# Side-chain swaps in a nanobody against a flavodoxin domain-containing protein

The target was a flavodoxin domain-containing protein from Eubacteriales.

Target sequence: MKTMILFGSTYGYTKECAIKLANELEGEVCLVNIGKGTIPALDSYDTILIGGSIYMGQIQKKIKEYCISNEAALKNKNLGFFISCGTPDNFDDNIINAFPEPLLKSALSIENFGGELRTDKMKLSHKLITNLMKKATAKENNPQTKPLPQNIEKMVQTIQSKCH

Starting nanobody sequence: EVQLVESGGGVVQPGGSLRLSCAASGFTISDYLMYWYRQAAGIERELIARIRIGGGAEYVDSVKGRFTISRDNSENTMYLQMNSLRAEDTGLYYCAKLDPEVDTPGGNIWGQGTLVTVSS

Predicted structure:
């Protein structure tokens, strides 16, 4: 199995998730940050996993544009999608906003890897908004954002069971 | 500067053993997925072994039981112990580092390769 993981990352958490995903998958893995690297041709890959971080309800523009531009080629692959979103209750809305519906229908796995707030790396305006949201949601002692590493493992298991 | 330097290749008879080294500089080898590839003449590079960040190893079927991948974090070096060598093991052996922050095909950083020749 030869897998490409294509991801966008705003604050580093999505990158860490993509590395963990690559580490758990069997076979040859190509890991591509859409903001940094040249995306290889799809021809030699069996499996394509695409994901990004959700900021204000939106995935990175480059990820969305790539999916639209390559829709026909991606439909022919073993396909998975992931998002990093700290508000799990919005998962369905965030996925539908992030990726074309035809690709979502053909996908083998769709997962939320959760979020980890990286306030030390945020702009001041984002930091203030995030802190106000934390206070508004912390009254019941539940963290507003939470890593969901079990969903990385779930994607690995699903992909490997369906691509053998 | 990130670099990978392979060494330990040579000429060996069938059934012999070699140990390849991949010396890493510019990064900590235990923080990354690391690969061994080989390239026979006229064929594209093929993955043969990888070592996970946590230390787990995987092999293609043609080398399972004969090859062992490992690393020494104190020397920042990855190894490939090759036993029971066969003629079909002849080729250039490359190590590779998976790095999503580089602008290279597939996101890998490659060494220059070390030649292994298995002949009677």
């Amino acid at each position: 199995m030869k897998t490409m993981i294509l991801f966008g990352s705003t604050y580093g958490y999505t990158k860490e998730c993509a590395i963990k995903l690559a580490n758990e998958l069997e076979g040859e893995v190509c890991l591509v940050n859409i903001g940094k690297g040249t995306i290889p041709a799809l021809d030699s890959y069996d499996t394509i996993l695409i994901g990004g971080s959700i900021y204000m309800g939106q995935i990175q523009k480059k990820i969305k544009e790539y999916c639209i531009s390559n829709e026909a080629a991606l439909k022919n692959k073993n396909l998975g999608f992931f998002i990093s979103c700290g508000t799990p209750d919005n998962f369905d809305d965030n996925i539908i906003n992030a990726f074309p519906e035809p690709l979502l229908k053909s996908a083998l796995s769709i997962e939320n890897f959760g979020g980890e707030l990286r306030t030390d790396k945020m702009k001041l305006s984002h930091k203030l908004i995030t802190n106000l949201m934390k206070k508004a949601t912390a009254k019941e002692n539940n963290p507003q954002t939470k890593p969901l590493p079990q969903n990385i493992e779930k994607m690995v298991q699903t992909i490997q069971s369906k691509c053998h | 500067e990130v670099q990978l330097v392979e060494s330990g290749g040579g000429v060996v008879q069938p059934g012999g053993s070699l140990r390849l080294s991949c010396a890493a500089s510019g990064f900590t080898i235990s923080d990354y997925l690391m690969y061994w590839y080989r390239q026979a003449a006229g064929i594209e590079r093929e993955l043969i072994a990888r070592i996970r960040i946590g230390g787990g190893a995987e092999y293609v079927d043609s080398v399972k039981g004969r090859f062992t991948i490992s690393r020494d974090n104190s020397e920042n070096t990855m190894y490939l112990q090759m036993n029971s060598l066969r003629a079909e093991d002849t080729g250039l052996y490359y190590c590779a580092k998976l790095d999503p922050e580089v602008d290279t095909p597939g996101g890998n950083i490659w060494g220059q390769g070390t030649l292994v020749t298995v002949s009677s």

All structures and effects on binding were computed by a predictive model, and none was measured.

## CDR3 and CDR2 contacts

The first swap, P100I in the binder's CDR3, was predicted to be deleterious. Pro100 had rested against the target's Phe7, Lys15, Ile19 and Leu31, a largely nonpolar patch, whereas the isoleucine variant could not be placed reliably. Isoleucine is also nonpolar, so the shape of the proline ring or its restraint on the backbone may have been what mattered.

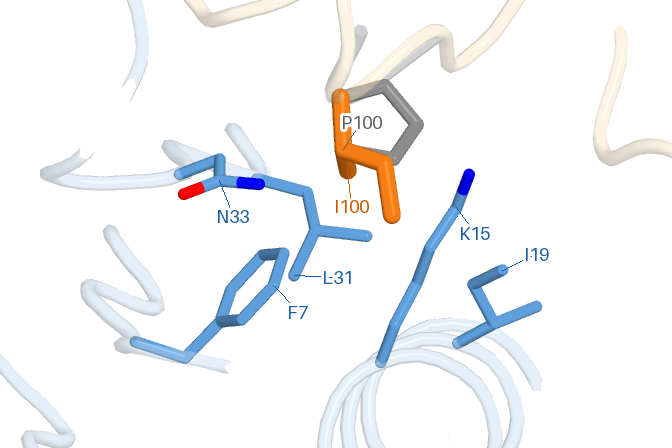
P100I, with the old side chain in gray, the new one in orange, and target residues Phe7, Lys15, Ile19, Leu31 and Asn33 in blue. In every panel, a dashed line is a polar contact in that particular model; the description keeps to bonds found in a majority of the models.

R52K, in CDR2, was neutral by the score and was not kept. Arg52 had lain against the target's Asn23 and donated a hydrogen bond to its backbone. Lysine retained the positive charge and the packing but lost the bond, which suggested that this bond contributed little.

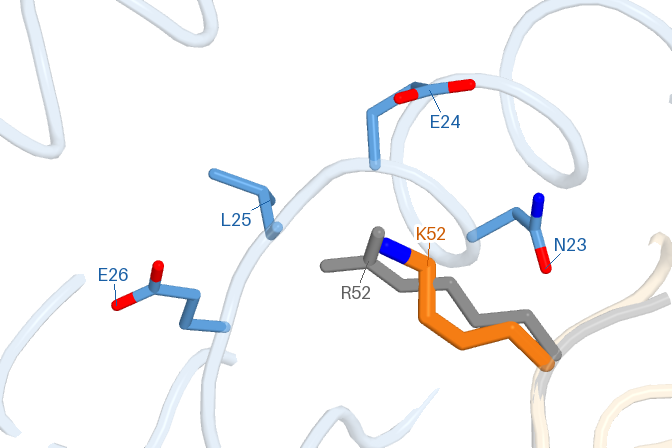
R52K beside target residues Asn23, Glu24, Leu25 and Glu26.

The CDR3 swap E101Y underperformed the starting design by a wide margin in silico. Glu101 had formed salt bridges with the target's Lys15 and Lys36, and with tyrosine the model found no dependable arrangement of the complex. A bulky, uncharged ring was probably a poor substitute for a carboxylate between two positive charges.

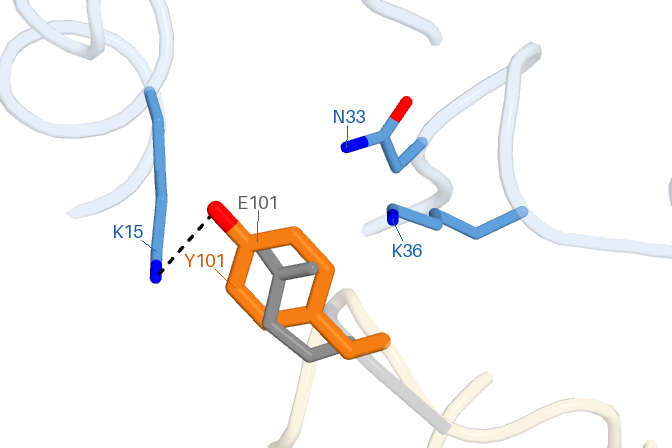
E101Y with target residues Lys15, Asn33 and Lys36.

L98M, also in CDR3, was predicted to be beneficial, and this variant became the working design. Leu98 had touched the target's strand residue Leu31. Methionine kept that contact and also reached Ala22 on a target helix, although the binder's Tyr37 stopped packing against the target's Glu28. The longer, unbranched side chain appeared better able to span the two nonpolar residues.

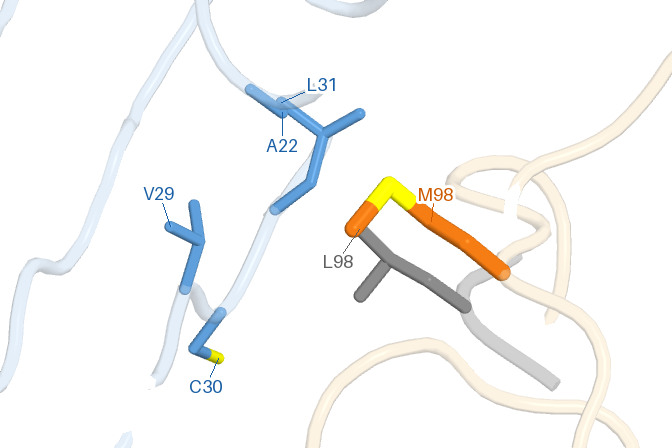
L98M among target residues Ala22, Val29, Cys30 and Leu31.

Against this new working design, E101G was inferior by the score. The salt bridges from Glu101 to the target's Lys15 and Lys36 disappeared, and glycine only grazed Lys36. The binder's Tyr37 settled back against the target's Glu28, but this apparently did not make up for the missing charge. Glycine may also have loosened the loop.

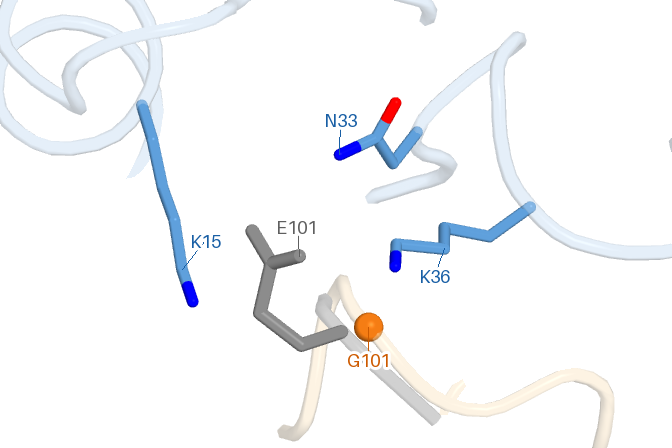
E101G near target residues Lys15, Asn33 and Lys36.

The next variant combined E58D with M98L and underperformed in silico. In CDR2, Glu58 had lain against the target's Glu26 and hydrogen-bonded to the backbone of Gly27, whereas the shorter aspartate made no lasting contact. Leucine at binder position 98 gave up the target's Ala22, and the binder's Arg52 no longer packed against the target's Asn23. Because M98L undid a favorable swap, it probably explained at least part of the decline, leaving the effect of E58D unresolved.

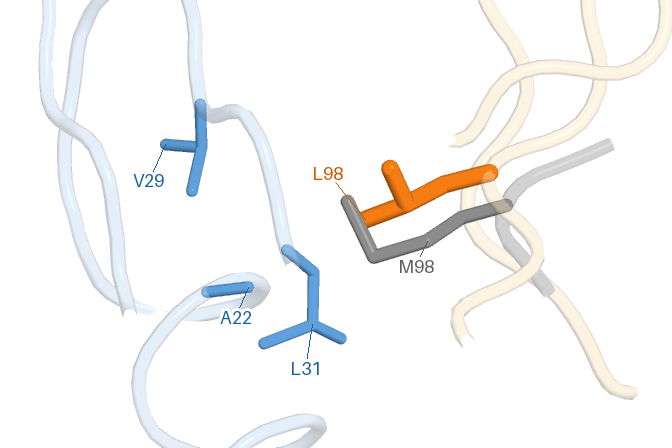
M98L with target residues Ala22, Val29 and Leu31.

E101D outperformed the working design in silico and was carried forward. Aspartate preserved both salt bridges to the target's Lys15 and Lys36, shifted its packing from the former to the latter, and added a hydrogen bond to the target's Asn33. Next to it, the binder's Pro100 gained contact with the target's Val32 and a main-chain hydrogen bond with Asn33. Taken with the tyrosine and glycine variants, this suggested that position 101 needed a negative charge, and that carrying it on a shorter side chain drew the loop closer to the target strand.

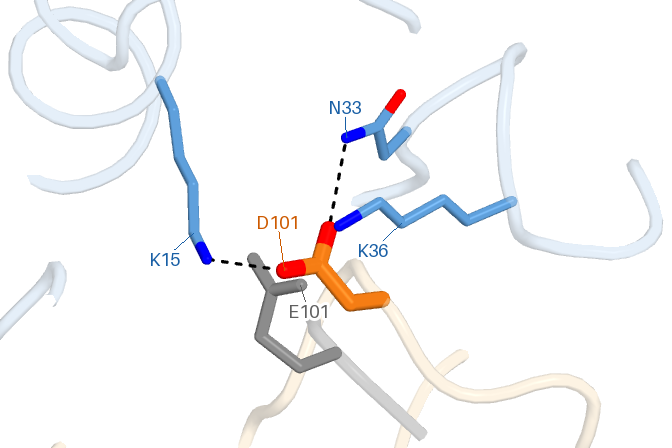
E101D alongside target residues Lys15, Asn33 and Lys36.

## The target helix around Ala22 and Asn23

Together, L33R in CDR1 and G106S in CDR3 were predicted to be strongly deleterious. The binder's Leu33 had covered the target's Ala22 and Asn23, while Gly106 had only brushed the target's Cys30 and Leu31. The variant had no trustworthy modelled placement. A long, charged arginine may have fitted poorly against the helix, or serine may have disturbed a loop shape that required glycine, but the two effects could not be separated.

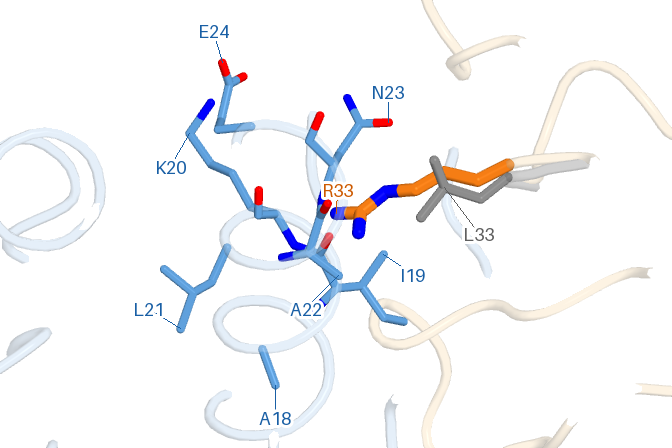
L33R, with the variant laid onto the earlier design's pose, beside target residues Ala18 through Glu24.

L33N alone was far inferior by the score. Where leucine had packed against the target's Ala22 and Asn23, asparagine left the model unable to position the nanobody with confidence. The two side chains are similar in size, so the loss of nonpolar surface was the likelier cause, a reading also consistent with the arginine variant.

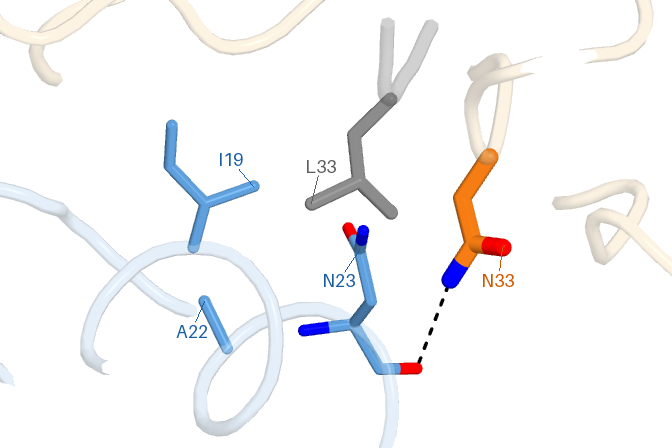
L33N facing target residues Ile19, Ala22 and Asn23.

In CDR2, I53S underperformed severely in silico. Ile53 had held the target's Asn23 through both packing and a hydrogen bond from its own backbone. Serine kept that bond and replaced the packing with a second one. Meanwhile, the binder's Leu33 lost contact with the target's Ala22 and Asn23, and Pro100 exchanged the target's Val32 for Ile19. The extra hydrogen bond seemed a poor trade for nonpolar bulk that may also have helped to seat CDR1.

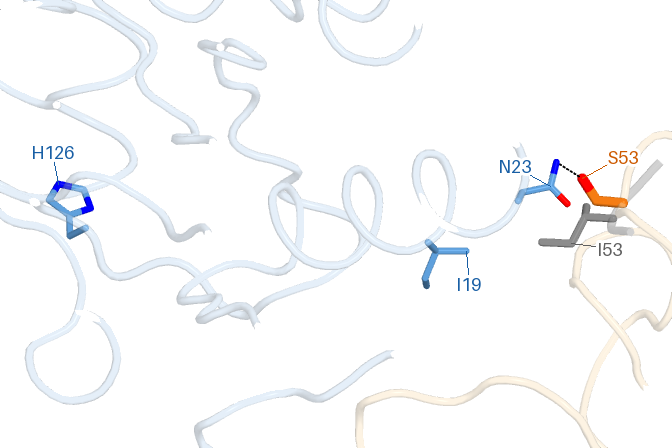
I53S with target residues Ile19, Asn23 and His126.

A strongly deleterious effect was also predicted for I53N. The hold of Ile53 on the target's Asn23 gave way to a complex too uncertain for contacts to be assigned. Asparagine is closer to isoleucine in size than serine is, so the two variants together pointed to a need for hydrophobic character at this position.

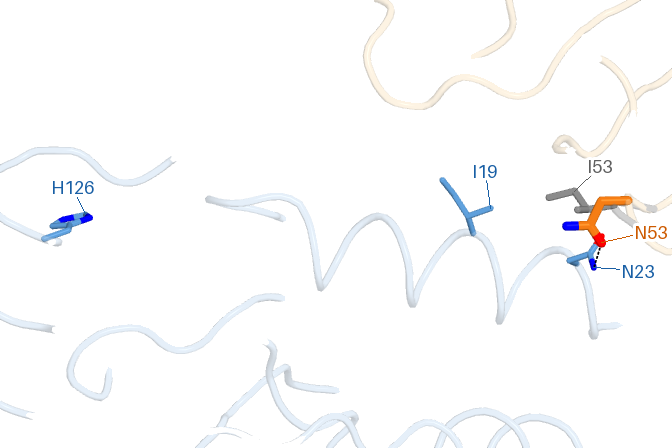
I53N near target residues Ile19, Asn23 and His126.

## The target's Thr38 loop and the adjoining helix and strand

The CDR3 swap D103P was superior by the score and entered the working design. Asp103 had hydrogen-bonded to both the backbone and the side chain of the target's Thr38. Proline bonded to Thr38 only through its own backbone, but the binder's Pro105 now rested against that threonine. The ring may have fixed CDR3 in a shape that suited the target loop, outweighing the lost side-chain bonds.

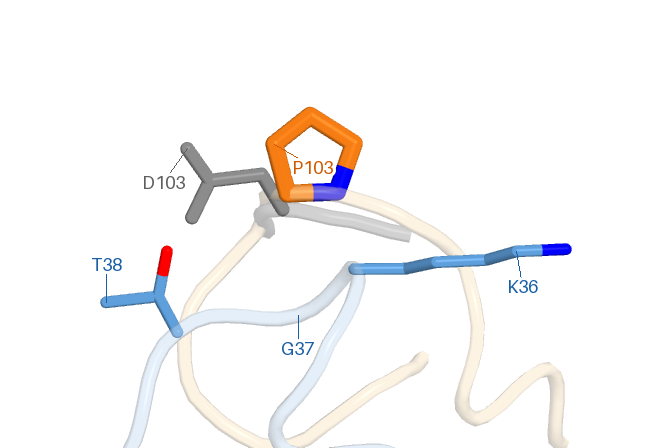
D103P beside target residues Lys36, Gly37 and Thr38.

A pair of CDR1 swaps, L33I and Y35F, was predicted to be beneficial, and both were retained. Isoleucine covered the target's Ala22 and Asn23 as leucine had, and phenylalanine, like the tyrosine before it, made only marginal contact with the target's Val29. Elsewhere, the binder's Arg52 gained a hydrogen bond to the backbone of the target's Leu25. These small changes did not clearly explain the gain, and neither swap could be credited alone.

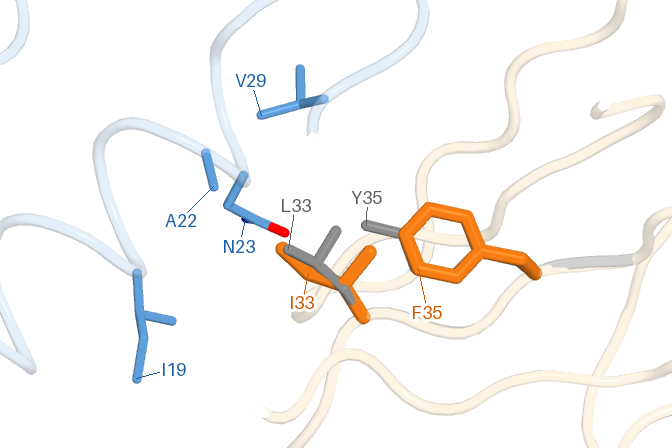
L33I and Y35F with target residues Ile19, Ala22, Asn23 and Val29.

M98W was markedly inferior to the working design by the score. Met98 had fitted between the target's Ala22 and Leu31, but no convincing complex emerged with tryptophan. Since leucine had been accommodated and methionine preferred, the rigid indole ring was probably too large for this space.

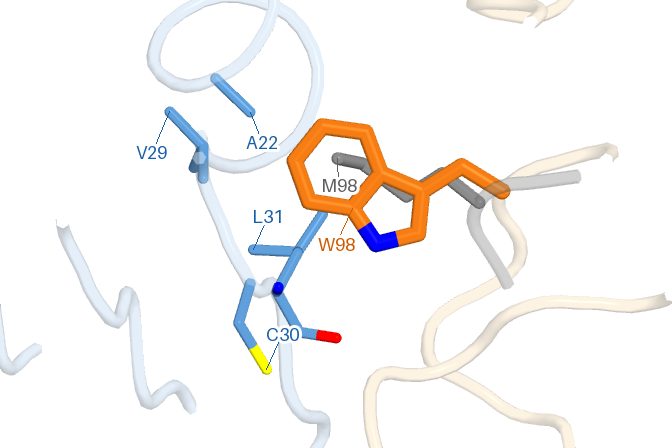
M98W among target residues Ala22, Val29, Cys30 and Leu31.

For P105T, in CDR3, the prediction was neutral, and the working design kept its proline. Threonine maintained the contact that Pro105 had made with the target's Thr38 and also reached the target's Pro40. The added contact may have been too minor to matter, or may have been offset by greater loop flexibility.

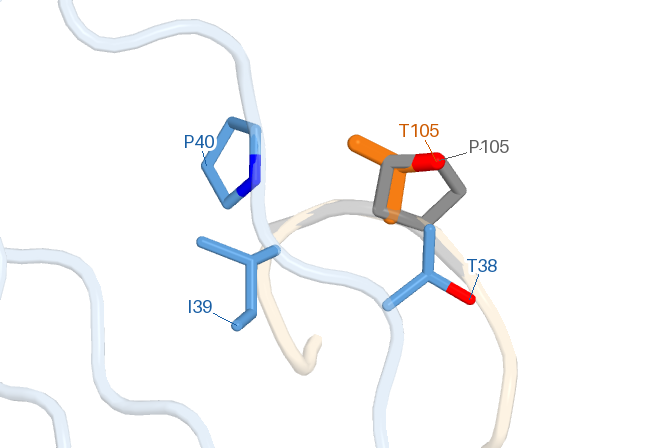
P105T alongside target residues Thr38, Ile39 and Pro40.

Combining I53T with D101Y gave a variant that greatly underperformed in silico. Ile53 had packed against the target's Asn23, and Asp101 had engaged the target's Lys15, Asn33 and Lys36. With both replaced, the nanobody's position on the target became uncertain. Polar residues at binder position 53 and tyrosine at 101 had each fared badly before, so either swap, or both, could have been responsible.

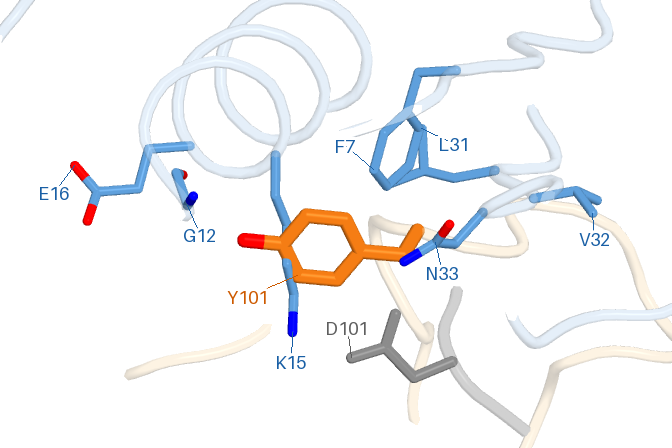
D101Y, with the variant laid onto the earlier design's pose, near target residues including Phe7, Lys15, Leu31 and Asn33.

## The whole interface

The best design overall carried L33I, Y35F, L98M, E101D and D103P. It was far superior to the starting design by the score, and its interface was predicted with confidence.

Final nanobody sequence: EVQLVESGGGVVQPGGSLRLSCAASGFTISDYIMFWYRQAAGIERELIARIRIGGGAEYVDSVKGRFTISRDNSENTMYLQMNSLRAEDTGLYYCAKMDPDVPTPGGNIWGQGTLVTVSS

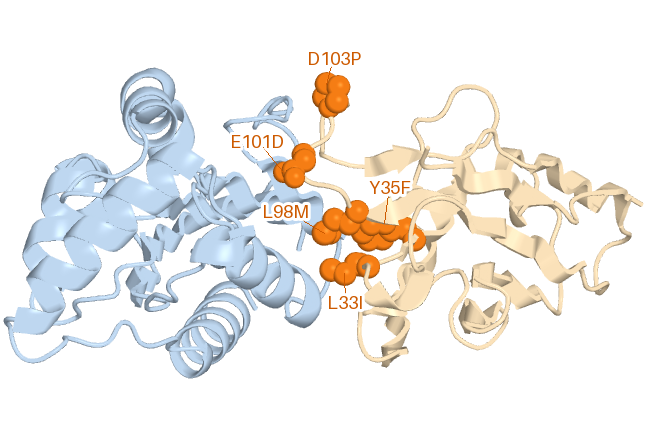
The final complex, with the target in pale blue, the binder in pale orange, and side chains that differ from the start as orange spheres.

Along the target's helix and strand, the predictions favored nonpolar binder side chains of moderate size. These were isoleucine or leucine at position 33 over the target's Ala22 and Asn23, isoleucine at 53 against Asn23, methionine at 98 between Ala22 and Leu31, and proline at 100 against Phe7, Leu31 and Val32. Between the target's Lys15 and Lys36 they favored an acidic residue at binder position 101, preferably aspartate, which also bonded to the target's Asn33.

At the target's Thr38 loop, the model preferred proline to aspartate at binder position 103 and accepted either proline or threonine at 105, while Gly106 added a main-chain hydrogen bond. The binder's Arg50, Arg52 and Glu58 bonded to the target backbone at and just beyond the end of the helix, and its framework residues Tyr37 and Leu47 met the target's Glu28. Of these five, only Arg52 was varied alone, and lysine served about as well.

The predictions argued against polar side chains at binder positions 33 and 53, a ring as large as tryptophan's at 98, isoleucine in place of Pro100, and any loss of the negative charge at 101.